A phenylalanine on one strand of the target, a DUF4292 domain-containing protein from Ignavibacteria, lies beneath the β-sheet of a 71-residue minibinder. All complexes described here are models, and the binding outcomes are predicted from them rather than measured.

Target sequence: MKKYFPTLIIIFIFISCSGIDSRNYFQEVGYIYTTIANVNDRSISFSNGMTIRTNRIIIAVNSTPVLLIIENYTGAGYFYLRNSKINFSGSGDIEMMGMMKGRIQYVQSIDQENRIIRLADDSDWFIPRDEDWNAAKDWLTTPEIILPDNKPQQGEFFIHTVSAKSVLAVNVDRSTNQ

Starting binder: MKVLDLDNADVELLERREFELPNGRVVTLRRLRATNPDGTVDIVDATSVDGGEWIVAPADGDNPVKVYRRV

Structure prediction before any mutation:
Amino acid sequence: MKKYFPTLIIIFIFISCSGIDSRNYFQEVGYIYTTIANVNDRSISFSNGMTIRTNRIIIAVNSTPVLLIIENYTGAGYFYLRNSKINFSGSGDIEMMGMMKGRIQYVQSIDQENRIIRLADDSDWFIPRDEDWNAAKDWLTTPEIILPDNKPQQGEFFIHTVSAKSVLAVNVDRSTNQ
Amino acid sequence: MKVLDLDNADVELLERREFELPNGRVVTLRRLRATNPDGTVDIVDATSVDGGEWIVAPADGDNPVKVYRRV
Repeated sequence: MKKYFPTLIIIFIFISCSGIDSRNYFQEVGYIYTTIANVNDRSISFSNGMTIRTNRIIIAVNSTPVLLIIENYTGAGYFYLRNSKINFSGSGDIEMMGMMKGRIQYVQSIDQENRIIRLADDSDWFIPRDEDWNAAKDWLTTPEIILPDNKPQQGEFFIHTVSAKSVLAVNVDRSTNQ
Repeated sequence: MKVLDLDNADVELLERREFELPNGRVVTLRRLRATNPDGTVDIVDATSVDGGEWIVAPADGDNPVKVYRRV
């Protein structure tokens, strides 16, 4: 019965977005880096042993790297190929070898001068590596990322869902001594 | 998934950078070469905020890795 999904509303509010917000609820996902092993129309097998059924016929070369995003316990999810979102259904008995867990998060704004990415939860993150910044500086137009759950130390990788690129991010929330 | 064991590697500092941010925070980045016992080489980065704990990550950034350290 809950019609309000503030996380989803945040994703799709482009003009005025501050009225509906649940800062602590973002979709949990599984994610898997793998490679395409075989494609047969709508059936794709991967080097990790998974097989999925896509919602359309796929043309891709073997060994193409992909980031699979698993949305729920049924194994349904999506991935991007050449910037196109491809939805799939899982077999229900998917062997999810190499699956890691994370939460969907969104880039809210980017400070180009200081290399600071602000996320939808208002946290600020500095991107210290030049190569990572060159990838991430343009993410506002494709703002969906995954924050990994399994982070044993401070510092975070942001995983860009559209490009599958990971960047190192360092939390630098504003000091009250300023 | 790659597991890096820095306690058993020969580690060399390749580069150190320091960034002073507008809010007064200071981020330090170190780039390290780790030569493993089997002769393979890993390039890793370490970051610290305001002189705090070092966080180690792979330099190539393409995939997450686990960093293993012995106590």

That residue, target Phe126, is covered by binder Phe19, Leu21 and Val27, while the binder's fifth strand runs past target Gln153, Gln154 and Phe157. Each variant is built on and compared with the best design so far, called the reference.

## Variant 1: I55K

I55K is likely beneficial for binding, relative to the starting design. On the binder's fifth strand, Ile55 rests against target Gln153 and Gln154. Lysine keeps these contacts and adds a salt bridge to target Glu156, while binder Val56 gains a backbone hydrogen bond with Gln153. These polar links plausibly outweigh the packing lost at target Arg129 and Phe157. This variant becomes the reference.

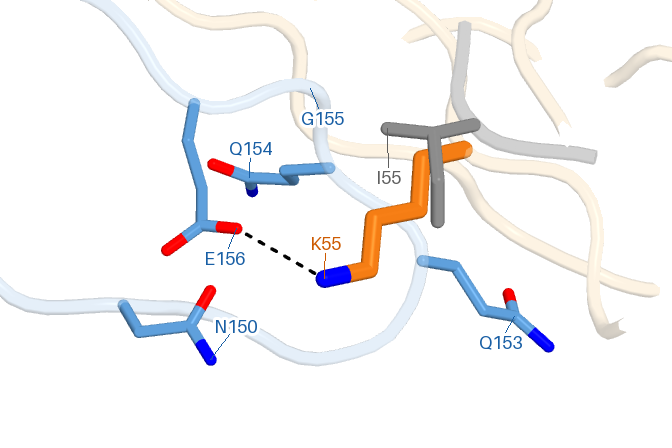
I55K near target Gln153, Gln154 and Glu156, with the old side chain gray, the new one orange and target residues blue. Dashes in these pictures mark polar contacts in a single prediction; the description keeps to bonds found in a majority of the models.

## Variant 2: P64R

The modeled grip of the P64R variant neither tightens nor loosens. Binder Pro64, in a loop, only grazes target Gln154 and Phe157, whereas arginine reaches target Tyr33 and Met100. A backbone hydrogen bond from binder Ala59 to target Arg129 is lost, perhaps offsetting the gain. Proline stays.

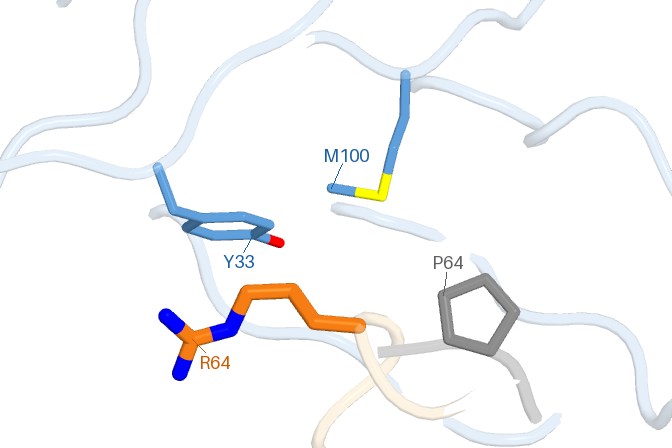
P64R beside target Tyr33 and Met100, with the old binder laid onto the new pose.

## Variant 3: F19V

For the F19V variant, the predicted strength of binding persists. On the binder's second strand, valine still meets target Phe126 but no longer reaches Pro128. Binder Leu21 picks up target Ile116, and binder Arg17 loses its salt bridge to target Asp130. A smaller hydrophobic residue appears sufficient here, but the change is not kept.

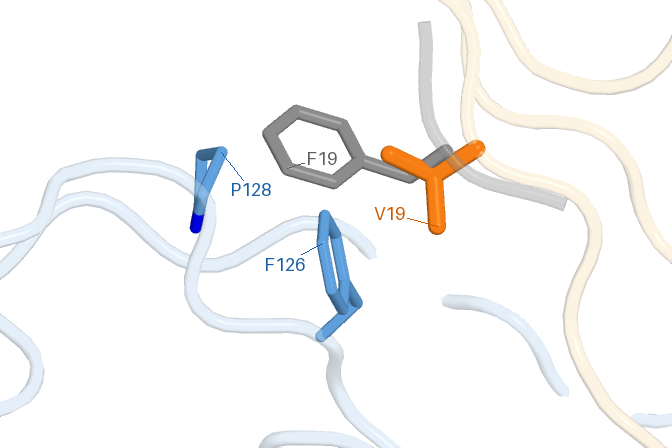
F19V against target Phe126 and Pro128.

## Variant 4: T47S

Engineered into the reference, T47S is expected to preserve binding. Removing the methyl group from this fourth-strand binder residue leaves only a glancing contact with target Val170, and the bond from binder Ala59 to target Arg129 disappears. Neither interaction seems essential, and the reference is unchanged.

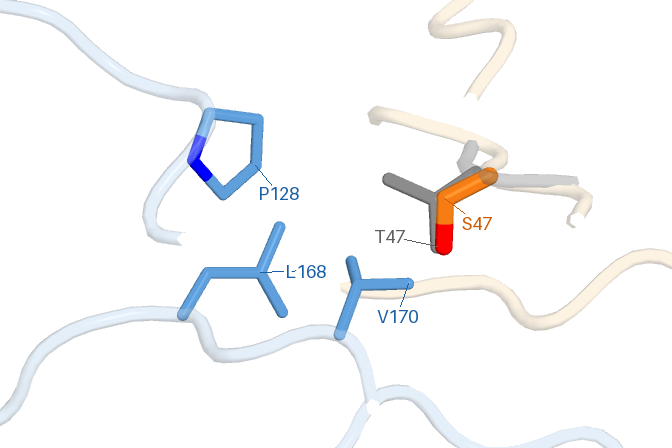
T47S near target Pro128, Leu168 and Val170.

## Variant 5: A57G

When A57G is introduced, predicted binding declines. The methyl group of binder Ala57, on the fifth strand, sits against target Phe157, whereas glycine merely brushes target Gly155. Lost packing and a more flexible strand are both plausible causes. Alanine is retained.

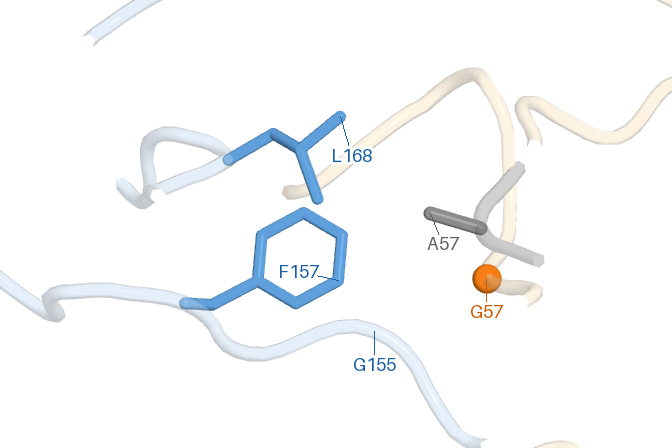
A57G among target Gly155, Phe157 and Leu168.

## Variant 6: N63K

N63K is likely neutral for binding. Binder Asn63 lies in a loop at the fringe of target Tyr33 and Met100, and lysine finds no lasting partner. There is apparently little to lose here, and the change is not adopted.

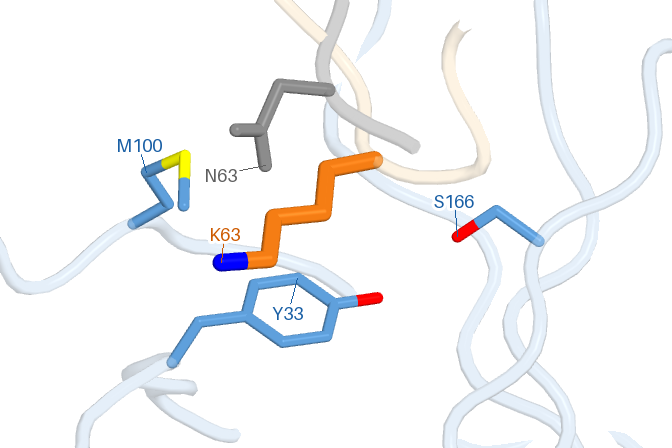
N63K with target Tyr33, Met100 and Ser166.

## Variant 7: E53A

The E53A variant's computed hold on the target is essentially unchanged. Neither glutamate nor alanine at this binder loop position engages the target consistently, which probably makes the charge dispensable. The reference stands.

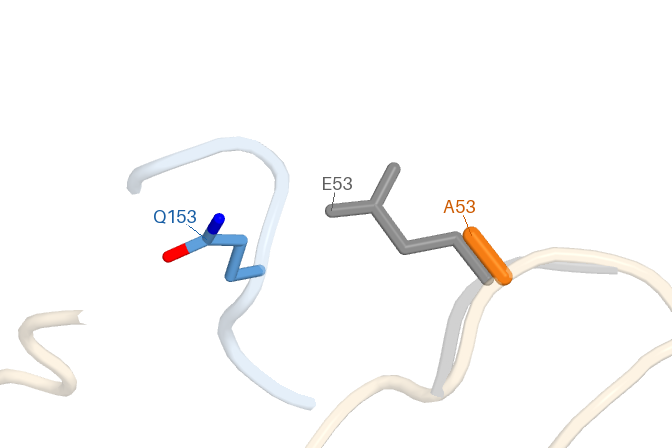
E53A with target Gln153.

## Variant 8: F19V/V27D

For F19V/V27D, the predicted strength of binding shrinks sharply. Binder Val27, on the third strand, bridges target Phe126 and Val170, but aspartate contacts only Phe126. Binder Val19 again gives up target Pro128, and the Lys55 salt bridge and Ala59 hydrogen bond are also lost from the binder. Since F19V alone is tolerated, suspicion falls on a carboxylate in a nonpolar patch, although the changes may compound each other. Neither is kept.

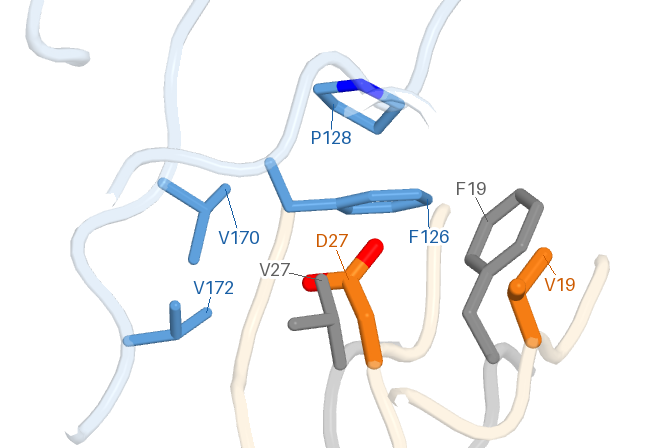
F19V/V27D over target Phe126, Pro128, Val170 and Val172.

## Variant 9: P22I/A57V

Built into the reference, P22I/A57V is predicted to loosen binding. Binder loop residue 22 touches target Asn114 as either proline or isoleucine. Binder Val57 adds target Gly155 and Leu168 to its Phe157 contact, but nearby Ala59 loses its bond to target Arg129. Valine may be too bulky, or the loop may miss proline's rigidity; this variant cannot separate the two. Both changes are dropped.

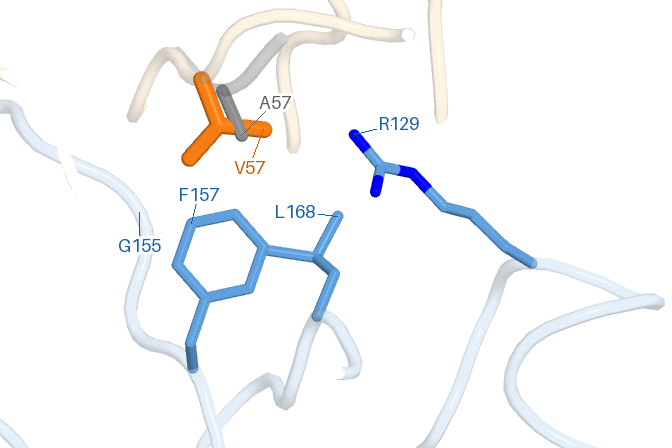
A57V among target Arg129, Gly155, Phe157 and Leu168.

## Variant 10: L21K/V27T

When L21K/V27T is introduced, predicted binding declines steeply. In the reference, binder Leu21 on the second strand covers target Phe126 and Val172, and binder Val27 covers Phe126 and Val170. The variant cannot be placed reliably on the target, so its contacts are unknown. A charge and a hydroxyl probably suit this hydrophobic surface poorly, though their separate costs are unresolved. The reference stands.

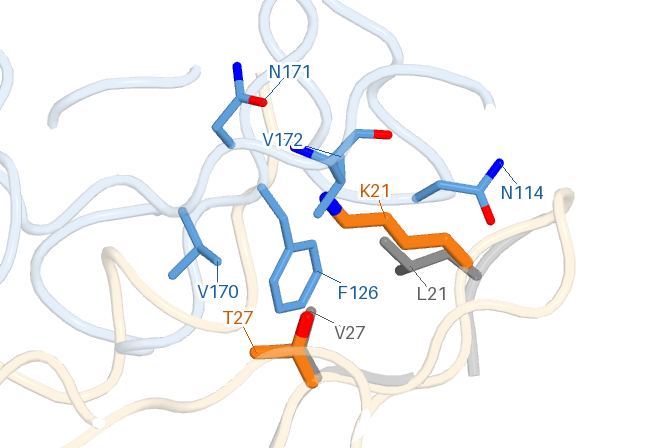
L21K/V27T laid onto the earlier design's pose, near target Phe126, Val170 and Val172.

## Variant 11: K55I/R69L

K55I/R69L is likely strongly detrimental to binding. Restoring binder Ile55 removes the salt bridge to target Glu156 and shifts packing from Gln153 and Gln154 to Gly155. On the binder's sixth strand, Arg69 leans on target Gln153, whereas leucine makes no stable contact. Binder Val56 also loses its backbone bond to Gln153. Undoing the earlier gain probably explains part of the decline, and R69L may add to it. Neither change is kept.

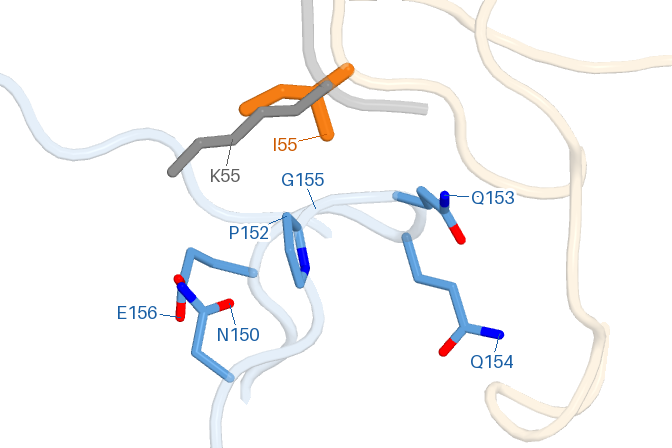
K55I beside target Gln153, Gln154, Gly155 and Glu156.

## Variant 12: V27D

The modeled grip of the V27D variant loosens. Binder Asp27 again touches target Phe126 but not Val170, and binder Lys55 loses its packing against target Gln153. Aspartate is thus unfavorable by itself, presumably because burying its charge is costly. The larger decline with F19V/V27D suggests that binder Phe19 matters more once this patch is disturbed. Valine stays.

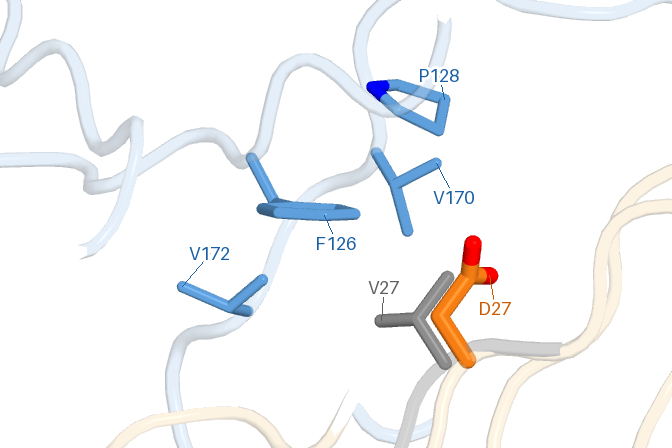
V27D over target Phe126, Pro128, Val170 and Val172.

## Variant 13: A57W/A59Y

For A57W/A59Y, the computed strength of binding shrinks. Binder Trp57 spreads beyond target Phe157 to Gly155, Glu156, Leu168 and Ala169. However, binder Pro58 and loop residue 59 both lose backbone hydrogen bonds to target Arg129, which the tyrosine only skims, and binder Leu29 leaves target Pro128. Bulk from either change may prop the surfaces apart. The pair is discarded.

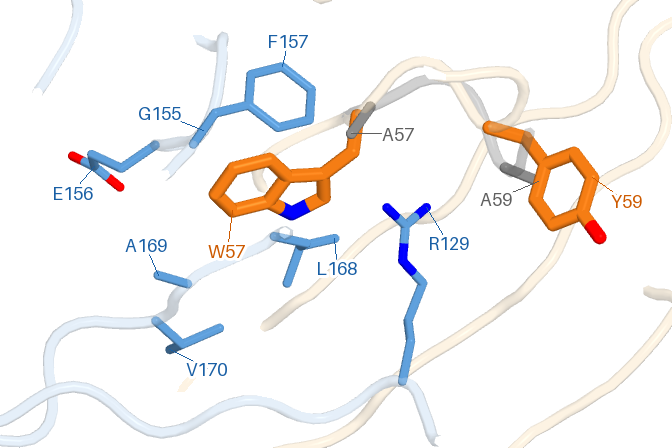
A57W/A59Y near target Arg129, Gly155, Phe157 and Leu168.

## Variant 14: V56Y/R69I

Engineered into the reference, V56Y/R69I is predicted to tighten binding. On the binder's fifth strand, Tyr56 retains valine's backbone pairing with target Gln153 and Gly155. Binder residue 69 exchanges packing against target Gln153 for a backbone hydrogen bond to Gln154. That bond may help, but neither change can be credited alone. Both carry forward into the new reference.

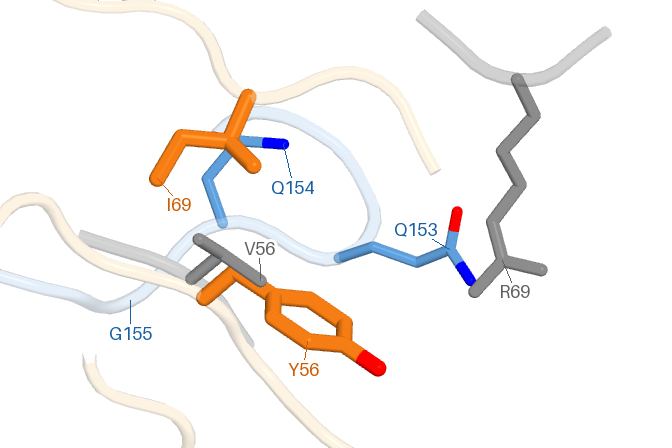
V56Y/R69I beside target Gln153, Gln154 and Gly155.

## Variant 15: Y56T

When Y56T is introduced into the new reference, predicted binding declines. Binder Thr56 makes the same backbone bonds to target Gln153 and Gly155, so the contacts do not explain the result. The side chain nevertheless appears to matter, and tyrosine is retained.

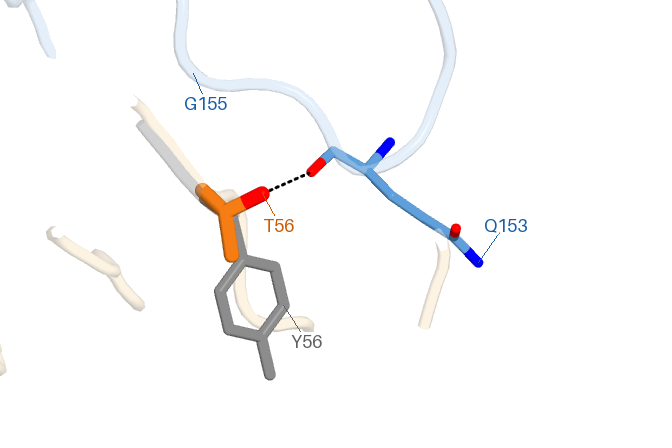
Y56T beside target Gln153 and Gly155.

## Variant 16: Y56I/V65F

Y56I/V65F is likely detrimental to binding. Binder Ile56 preserves the backbone pairing, while loop residue 65 moves from target Tyr33 and Ile159 to Met100 on becoming phenylalanine. A cost for removing tyrosine would agree with Y56T, but the altered loop packing could also be responsible. Neither change is adopted.

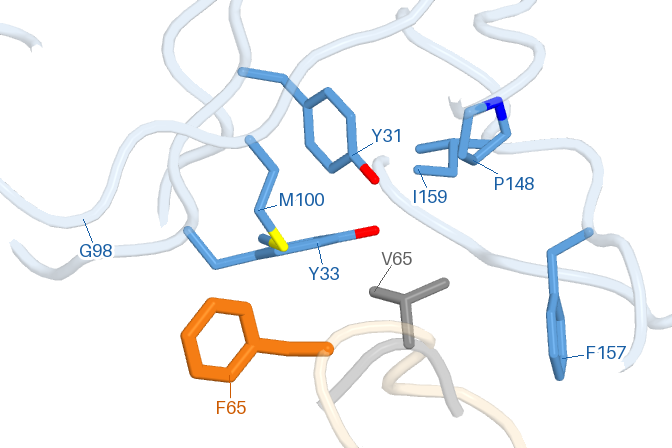
V65F near target Tyr33, Met100 and Ile159.

## Final design and target preferences

The best design overall is I55K/V56Y/R69I, which has a confidently modeled interface and is predicted to bind far better than the starting binder.

Final binder: MKVLDLDNADVELLERREFELPNGRVVTLRRLRATNPDGTVDIVDATSVDGGEWKYAPADGDNPVKVYIRV

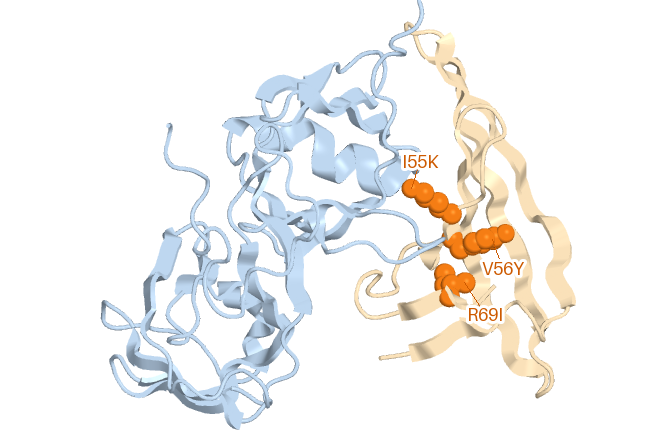
The final complex, with the target pale blue, the binder pale orange and the side chains changed by I55K/V56Y/R69I as orange spheres.

The predictions favor a hydrophobic cover over target Phe126, Val170 and Val172, supplied by binder Leu21 and Val27 and supported by phenylalanine or valine at position 19. Along target Gln153 to Glu156, they favor polar links from the binder: a Lys55 salt bridge, backbone pairing at position 56 and a backbone bond from position 69, with Tyr56 and Ile69 the best combination tried. Against target Phe157, binder Ala57 fares better than glycine or the double variants carrying larger residues.

The models argue against charged or polar residues on the hydrophobic patch, added bulk around binder positions 57 and 59, and giving up Lys55 or Tyr56. The single changes tried at binder positions 47, 53, 63 and 64 make little predicted difference.